The target is an acylphosphatase from a Gammaproteobacteria bacterium: MFHWRYIYSLGNNTYTLSLFIKKHIKVFGKVQGVGYRFWLQTFAIKYGVSGWVKNTTTGEVEALLVGEEEVITNLIEQCYMGPSESNVKYILVDNFKGNCEIKSFEILSTD

The starting binder is a nanobody: QVQLQESGGGLVQAGGSLRLSCAVSGSIFYISSMGWYRQAPGKQREFVASIRSSGSTRYRDSVKGRFTISRDNAKNTVYLQMNSLKPEDTAVYYCNAFVYESSEPPLLQPYWGQGTQVTVSS

Here is the predicted structure of the unmutated complex.
Amino acid sequence: MFHWRYIYSLGNNTYTLSLFIKKHIKVFGKVQGVGYRFWLQTFAIKYGVSGWVKNTTTGEVEALLVGEEEVITNLIEQCYMGPSESNVKYILVDNFKGNCEIKSFEILSTD
Amino acid sequence: QVQLQESGGGLVQAGGSLRLSCAVSGSIFYISSMGWYRQAPGKQREFVASIRSSGSTRYRDSVKGRFTISRDNAKNTVYLQMNSLKPEDTAVYYCNAFVYESSEPPLLQPYWGQGTQVTVSS
């Protein structure tokens, strides 16, 4: 599990800027062949989220989302909407425990 | 199990205001967010506003400055104050909660109310 937050002081006050987190998600439903990966990449880049997205051989979309906690949480909820041709049944959301040095958001090849 | 019940819809003239309420009941466990979506006939359901337990809010761009989402934690109720209503706001408004189910790995699931009609006449 990886997260960090900035703490800084201004006078007698301490401020927390953000908590960065890593979430591994698997999206089930009609989510392949409908532009889902491109849709997610577009929104990830727009929101400053790094990581990757790919199709699985069993029909899911799998992604690693790295960024500010509130941004990641909102993006995962938006994944239920998806592109217009998609139909999401459910999303598994897990903490990612490995290392991720990615600064961009990439579409990876199918497993 | 979470159940959501909307109220406060109705007919209003353009420029008017409405306040929607959504009562949340049942086994309320690990709510990620609560909010409002809307759906006009023949269109996809679209996001309107959401609020997290932290109090952080998010709005669809077209409603920013006109709509305000709030929560009364003591009553497990979420509200949508809709001001300066336009005919384009006409839709069925659905209360929503995103809940993490107790599973391995955790399953994120949306819950929906039955909807309340908002009609804005010109």
């Amino acid at each position: 599990m990886f997260h960090w937050r900035y703490i800084y002081s201004l006078g007698n006050n301490t401020y927390t800027l953000s908590l960065f987190i890593k979430k591994h998600i698997k999206v089930f439903g009609k989510v392949q062949g409908v532009g889902y990966r491109f849709w997610l990449q577009t929104f990830a880049i727009k929101y400053g989220v790094s990581g990757w997205v790919k199709n699985t051989t069993t029909g899911e979309v799998e992604a690693l989302l790295v960024g500010e906690e509130e941004v990641i949480t909102n993006l995962i909820e938006q994944c239920y909407m998806g592109p217009s041709e998609s139909n999401v049944k459910y999303i598994l959301v897990d903490n990612f425990k490995g290392n991720c040095e990615i600064k961009s958001f990439e579409i990876l090849s199918t497993d | 199990q979470v159940q959501l019940q909307e109220s406060g819809g109705g007919l209003v003239q353009a420029g008017g205001s409405l306040r929607l309420s959504c009562a949340v009941s049942g086994s309320i466990f690990y709510i990620s967010s609560m909010g409002w979506y809307r759906q006009a006939p023949g269109k996809q359901r679209e996001f309107v506003a959401s609020i997290r337990s932290s109090g952080s809010t998010r709005y669809r761009d077209s409603v920013k400055g006109r709509f305000t989402i709030s929560r009364d934690n003591a009553k497990n109720t979420v509200y949508l104050q809709m001001n300066s209503l336009k005919p384009e706001d006409t839709a069925v408004y659905y209360c929503n909660a995103f809940v993490y189910e107790s599973s391995e790995p955790p399953l994120l699931q949306p819950y929906w109310g039955q909807g309340t009609q908002v009609t804005v006449s010109s």

The site on the target spans a helix (Glu70, Thr73, Asn74, Ile76, Glu77, Tyr80), a strand from Lys89 to Asp94, and Phe2 in a loop. Initially, the binder's CDR1 and CDR2 loops meet the helix, while CDR3 touches the helix and runs along the strand. Numbering is sequential along each chain, without an antibody scheme. All structures and binding outcomes here come from computation, not measurement.

Each step makes substitutions in the template, the best binder so far. Residues belong to the binder unless marked as the target's.

Problem: Suppose Phe98 to Asp and Leu107 to Ala are introduced. What happens to binding?

Solution: It is predicted to weaken greatly. In the template, these CDR3 residues cover target Glu77 and Tyr80, and target Tyr90 and Leu92, respectively. The variant has no reliable pose. Both substitutions remove hydrophobic surface, and Asp may also repel target Glu77.

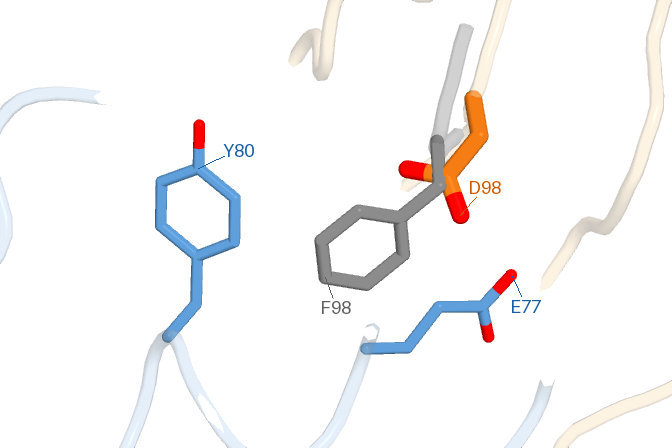
Phe98 to Asp, overlaid on the earlier pose beside target Glu77 and Tyr80, with the old side chain gray, the new orange and the target's residues blue. In every panel, a dashed line is a polar contact in that particular model; the text goes by what most predictions agree on, which may be fewer bonds.

Problem: What happens to binding when the binder carries Phe98 to Trp and Pro106 to Gly?

Solution: Predicted binding deteriorates sharply, and no dependable pose emerges. Trp may be too large for the space against target Glu77 and Tyr80. Gly could loosen CDR3 where the backbone of Pro106 hydrogen-bonds to that of target Val93.

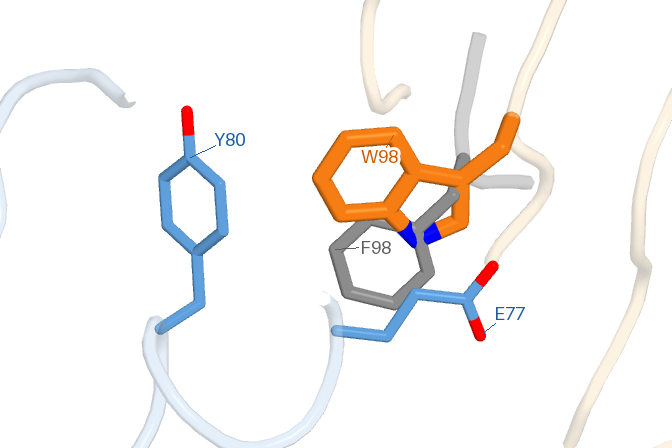
Phe98 to Trp, overlaid on the earlier pose, with target Glu77 and Tyr80.

Problem: Weaker or stronger: the binder with Ser32 to His and Leu108 to Arg?

Solution: Much weaker, by prediction. Ser32 in CDR1 hydrogen-bonds to target Glu77, while Leu108 in CDR3 rests on target Tyr80 and pairs backbones with target Ile91. The variant cannot be placed confidently. Crowding at 32 or a charge in the nonpolar setting of 108 could be responsible.

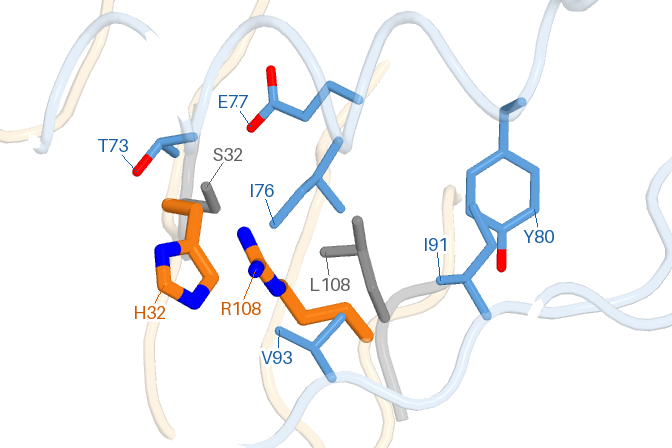
Ser32 to His and Leu108 to Arg, overlaid on the earlier pose, near target Glu77, Tyr80 and Ile91.

Problem: Does the variant with Phe98 to Val and Pro110 to Leu bind less or more avidly than the template?

Solution: Far less avidly, as modelled. Both original residues lie against target Tyr80, and the variant's pose is uncertain. Val may be too short to replace the Phe ring, though the paired change prevents a firm attribution.

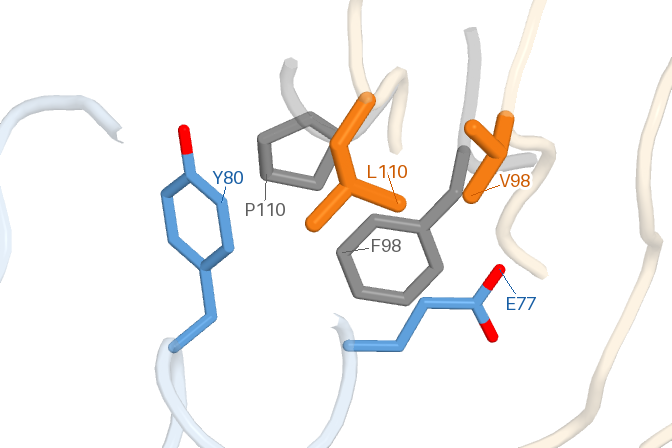
Phe98 to Val and Pro110 to Leu, overlaid on the earlier pose, with target Glu77 and Tyr80.

Problem: Is Gln109 to Arg with Pro110 to Leu a gain, a loss or neutral for binding?

Solution: A predicted gain, and this becomes the template. In CDR3, position 109 trades a hydrogen bond to target Tyr80 for packing on target Tyr90. Leu110 still leans on target Tyr80 and adds a backbone hydrogen bond to it, plausibly using the amide hydrogen that Pro lacks. Some CDR2 contacts with the helix disappear. Since Leu110 also features in the previous step, Val98 looks the likelier liability there.

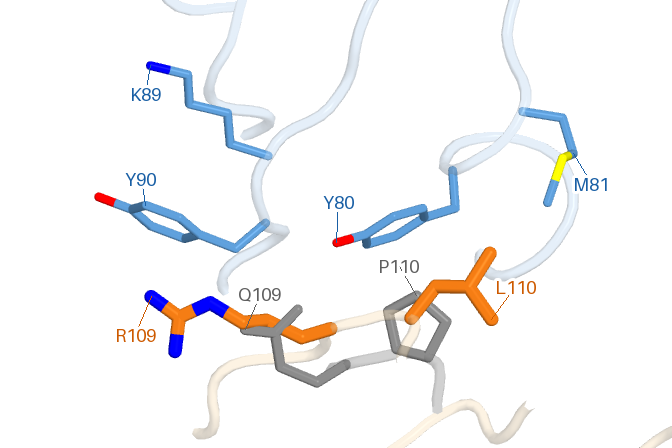
Gln109 to Arg and Pro110 to Leu, with target Tyr80, Met81, Lys89 and Tyr90.

Problem: Is the variant with Arg109 to Asp and Leu110 to Pro worth pursuing for binding?

Solution: No, it is expected to bind far worse, and it lacks a trustworthy pose. Short, acidic Asp probably cannot lie across target Tyr90 as Arg does, and Pro cannot donate a backbone hydrogen bond to target Tyr80.

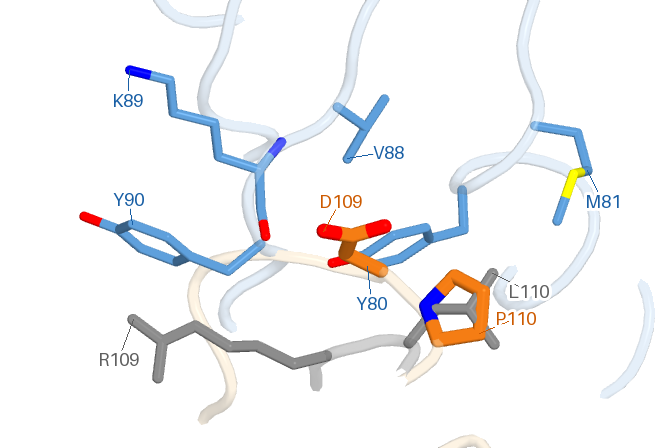
Arg109 to Asp and Leu110 to Pro, overlaid on the earlier pose, near target Tyr80, Lys89 and Tyr90.

Problem: Suppose the binder takes Pro105 to Ala and Leu108 to Ile. How does binding respond?

Solution: It is predicted to fall steeply. Pro105 in CDR3 sits on target Leu92 and Asp94, whereas Ala makes no lasting contact. Ile108 keeps the backbone pairing with target Ile91 and packs there, but against target Tyr80 it swaps packing for a backbone hydrogen bond. Lost packing at either position may matter.

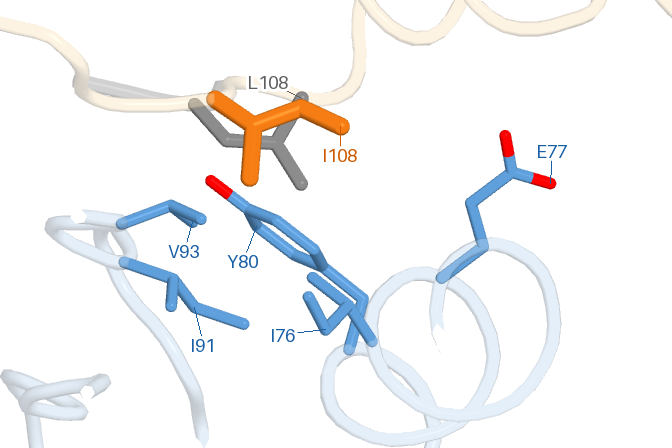
Leu108 to Ile, near target Ile76, Tyr80, Ile91 and Val93.

Problem: What becomes of binding with Pro106 to Leu and Leu110 to Pro?

Solution: Modelled binding deteriorates badly. Leu106 keeps the backbone bond to target Val93 and adds packing there, but Pro105 slips off target Asp94. Pro110 forfeits its position's hydrogen bond to target Tyr80, although Leu108 gains one. These exchanges do not clearly explain so large a drop.

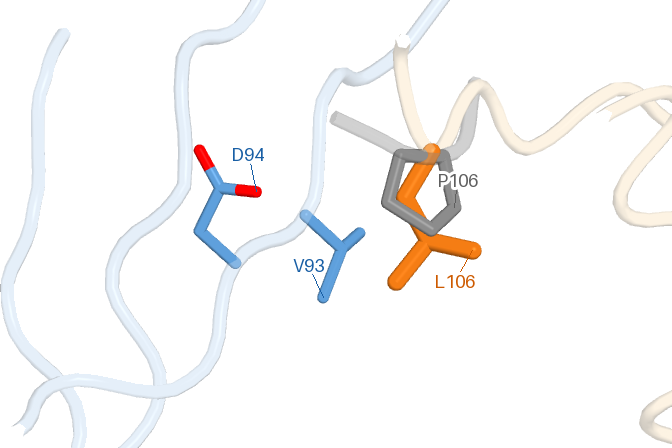
Pro106 to Leu, with target Val93 and Asp94.

Problem: Weaker or stronger: the binder with Ser32 to Trp and Phe98 to Tyr?

Solution: Predicted to be much weaker, with no credible pose. Trp replaces a small hydrogen-bonding partner of target Glu77 with a bulky ring system. Tyr adds a hydroxyl where Phe meets target Glu77 and Tyr80. Either might crowd the helix.

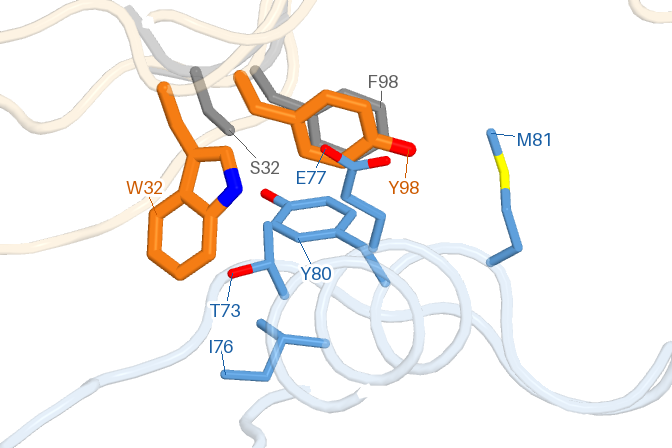
Ser32 to Trp and Phe98 to Tyr, near target Thr73, Glu77 and Tyr80.

Problem: With Ser102 to Pro and Ser103 to Gly, does the binder hold the target less or more avidly?

Solution: More avidly, by prediction, so both substitutions enter the template. Neither CDR3 position touches the target steadily, before or after, though Arg52 in CDR2 gains packing on target Asn74. Direct contacts offer little explanation. Pro followed by Gly often favors a turn, which might help shape the loop.

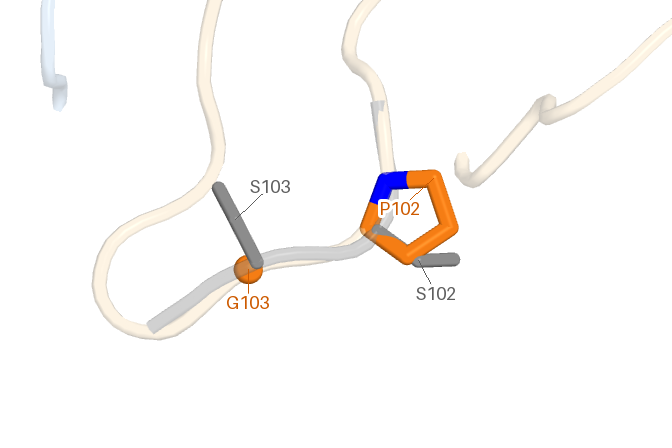
Ser102 to Pro and Ser103 to Gly, with no target residue close enough to be drawn.

Problem: Gain, loss or neutral for binding: Phe98 to His with Leu108 to Met?

Solution: A large predicted loss. His98 still touches target Glu77 but no longer target Tyr80. Met108 retains the backbone pairing with target Ile91 and adds packing on target Ile76 and Tyr80. Those additions may not make up for a smaller, more polar ring at 98.

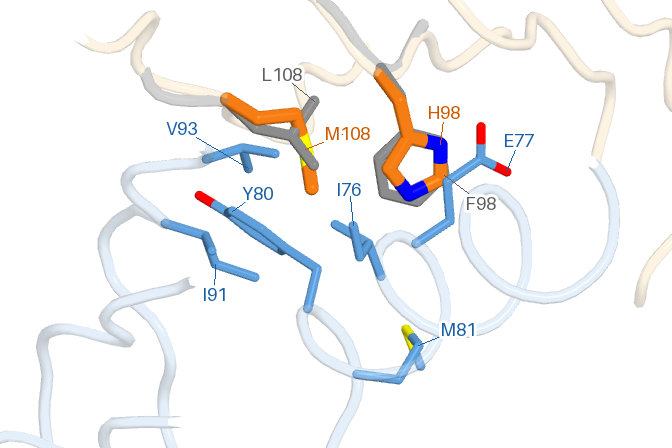
Phe98 to His and Leu108 to Met, near target Ile76, Glu77, Tyr80 and Ile91.

Problem: Do Ser54 to Tyr and Leu108 to Thr make a variant worth pursuing for binding?

Solution: No, its computed binding is far worse and its placement unreliable. Ser54 in CDR2 only grazes target Glu70, and Tyr may not fit there. Thr is shorter, more polar and branched nearer the backbone than Leu, which could unsettle the pairing with target Ile91.

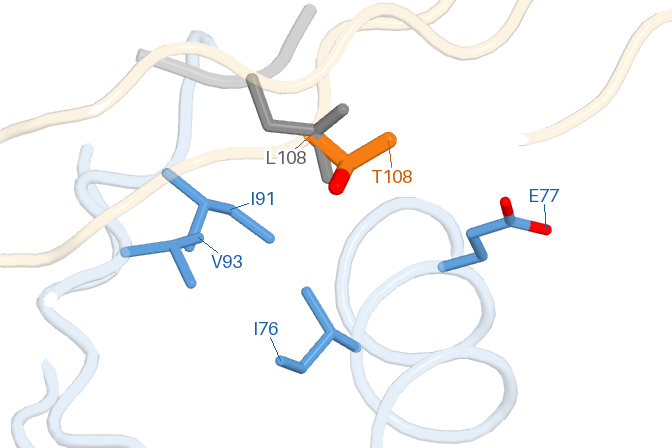
Leu108 to Thr, overlaid on the earlier pose, near target Ile76, Ile91 and Val93.

Problem: Suppose Gly103 to Ser and Pro106 to Lys are introduced. What happens to binding?

Solution: Little change is predicted, and the template stays. Position 103 remains out of contact. Lys106 preserves the backbone bond to target Val93 and forms a salt bridge with target Asp94, but Tyr100 and Pro105 lose packing on those two residues, respectively. Arg52 switches its salt bridge from target Glu70 to Glu77. The gains and losses seem to cancel.

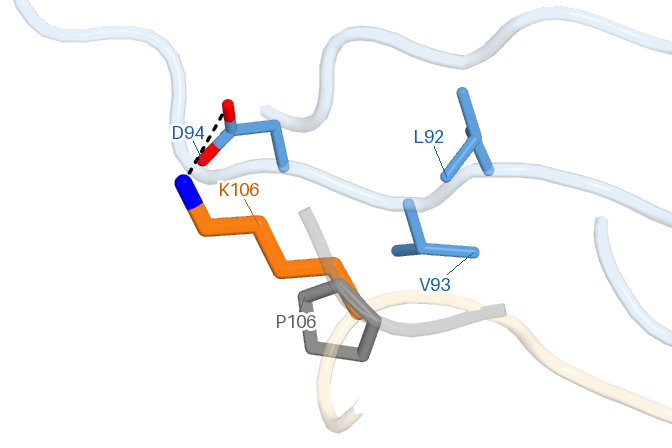
Pro106 to Lys, with target Leu92, Val93 and Asp94.

Problem: How does binding fare when the binder carries Ser33 to Asn and Pro105 to Lys?

Solution: It deteriorates in the prediction. Asn33 in CDR1 hydrogen-bonds to target Glu77 and packs on it, but loses the backbone bond Ser makes there. Lys105 only brushes target Leu92 and Asp94, suggesting that a compact ring suits this spot better than a flexible, charged chain.

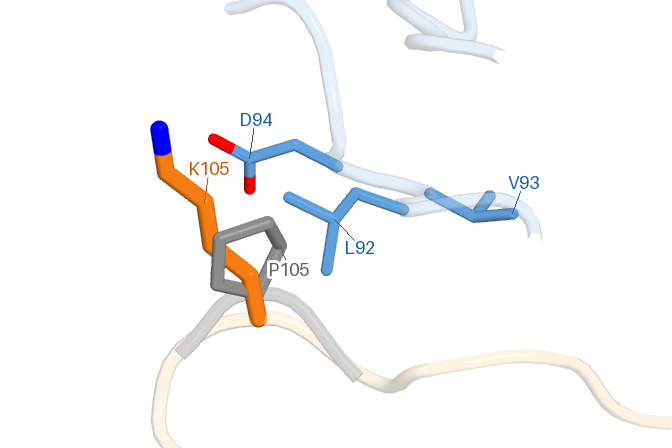
Pro105 to Lys, with target Leu92, Val93 and Asp94.

Problem: Weaker or stronger: the binder with Ser32 to Phe and Arg52 to Tyr?

Solution: Far weaker, as modelled. The binder shifts, and Phe32 lies on target Glu69, Glu70 and Thr73 instead of hydrogen-bonding to target Glu77. Tyr52 touches target Glu70 but loses Arg's salt bridge to it and hydrogen bond to target Asn74. Aromatic rings appear to be poor replacements for polar partners along this acidic helix.

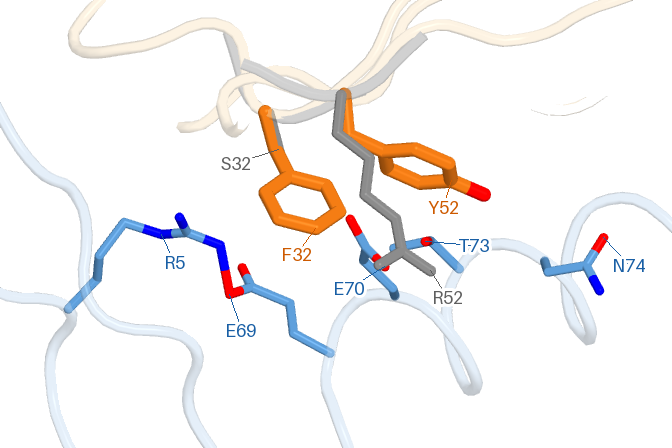
Ser32 to Phe and Arg52 to Tyr, with the old binder overlaid on the new pose, near target Glu69, Glu70, Thr73 and Asn74.

Problem: Does the variant with Ser33 to Thr and Leu107 to Ile bind less or more avidly than the template?

Solution: More avidly, according to the prediction, and it becomes the template. Thr33 keeps the side-chain and backbone hydrogen bonds to target Glu77, and Ile107 still covers target Tyr90 and Leu92. Unchanged contacts leave the gain unexplained, though both new residues are beta-branched and might steady an extended backbone.

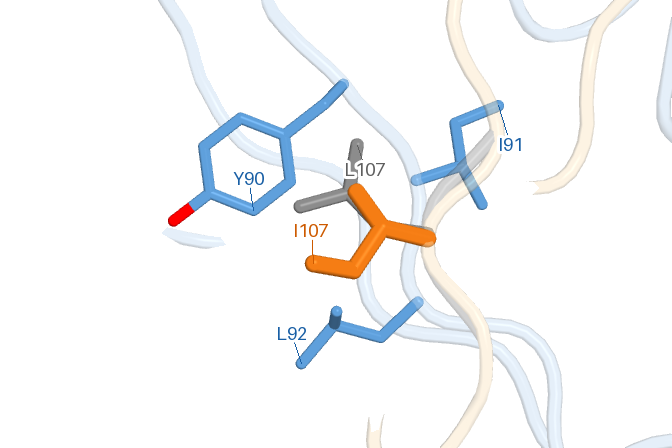
Leu107 to Ile, with target Tyr90, Ile91 and Leu92.

Problem: Label Phe98 to Leu with Leu110 to Ile as gain, loss or neutral for binding.

Solution: A heavy predicted loss. Leu98 still meets target Glu77 and Tyr80, but without an aromatic face. Ile110 touches target Tyr80 yet loses the backbone hydrogen bond, and Thr33 loses its own to target Glu77. Despite some new packing elsewhere, the fit against the helix seems sensitive to side-chain shape.

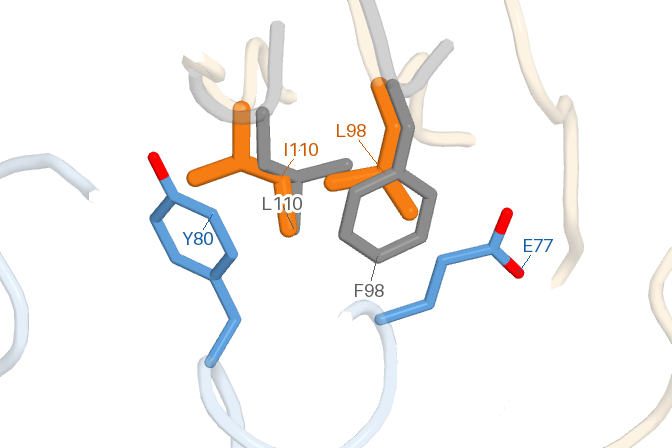
Phe98 to Leu and Leu110 to Ile, with target Glu77 and Tyr80.

Problem: Is the variant with Arg52 to Trp and Arg109 to Gln worth pursuing for binding?

Solution: No, it is predicted to bind worse. Trp52 rests on target Glu70 and Asn74 but cannot form Arg's salt bridge with the former. Gln109 keeps the contact with target Tyr90. The missing salt bridge is a plausible cause, though either lost positive charge could contribute.

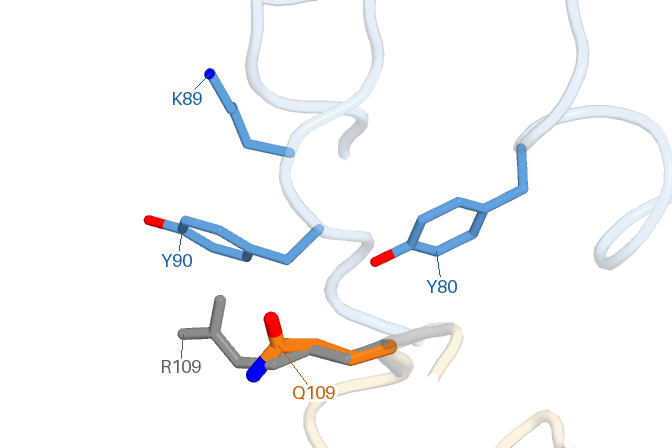
Arg109 to Gln, with target Tyr80, Lys89 and Tyr90.

Problem: Suppose the binder takes Phe29 to Val and Arg109 to Glu. How does binding respond?

Solution: It is expected to weaken greatly. Phe29 in CDR1 lies against target Phe2 and Arg109 against target Tyr90, and neither replacement holds a steady contact. The pose moves, and Leu108 stops packing on target Tyr80 and Ile91. Val may lack the reach, and Glu, like Asp earlier, may bring an unsuitable charge.

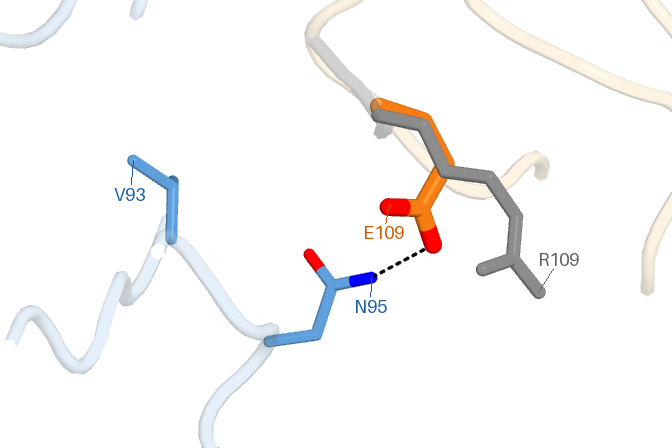
Arg109 to Glu, with the old binder overlaid on the new pose, near target Val93 and Asn95.

The best design overall carries Ser33 to Thr, Ser102 to Pro, Ser103 to Gly, Leu107 to Ile, Gln109 to Arg and Pro110 to Leu. It is predicted to bind far better than the start, with a confidently modelled interface.

Its sequence is: QVQLQESGGGLVQAGGSLRLSCAVSGSIFYISTMGWYRQAPGKQREFVASIRSSGSTRYRDSVKGRFTISRDNAKNTVYLQMNSLKPEDTAVYYCNAFVYEPGEPPILRLYWGQGTQVTVSS

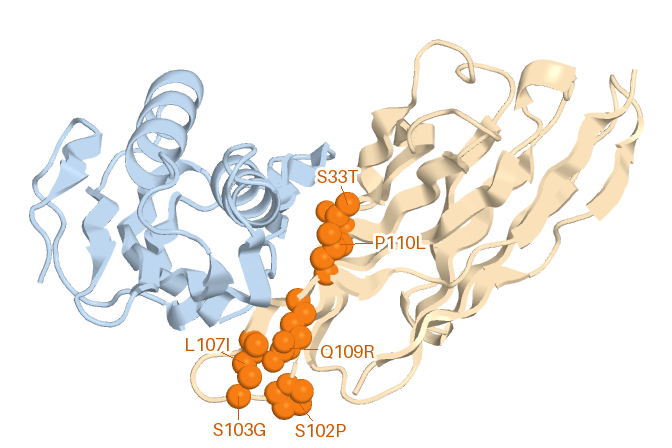
The whole final complex, with the target pale blue, the binder pale orange and the side chains that differ from the start as orange spheres.

Because the substitutions come in pairs, preferences at single positions are inferences. Along the target's strand, the predictions favor a CDR3 that pairs its backbone with target Val93 and Ile91 through positions 106 and 108. Compact Pro105 and hydrophobic Ile107 cover target Leu92, Tyr100 meets target Val93, and Ile107 and long, basic Arg109 lie on target Tyr90. Away from the surface, Pro102 with Gly103 is favored, although Ser103 with Lys106 does about as well.

On the helix, the predictions favor surrounding target Tyr80 with Phe98, Leu108 and Leu110, the last also offering a backbone hydrogen bond. Target Glu77 suits small hydroxyl residues, Ser32 and Thr33, and target Glu70 suits the positive charge of Arg52. At the edge, aromatic Phe29 and Tyr30 meet target Phe2.

The predictions disfavor every variant tried that replaces Phe98, Pro105 or Leu108, even conservatively. They also argue against bulky rings at 32 or 52, acidic residues at 109, and Pro or Ile in place of Leu110.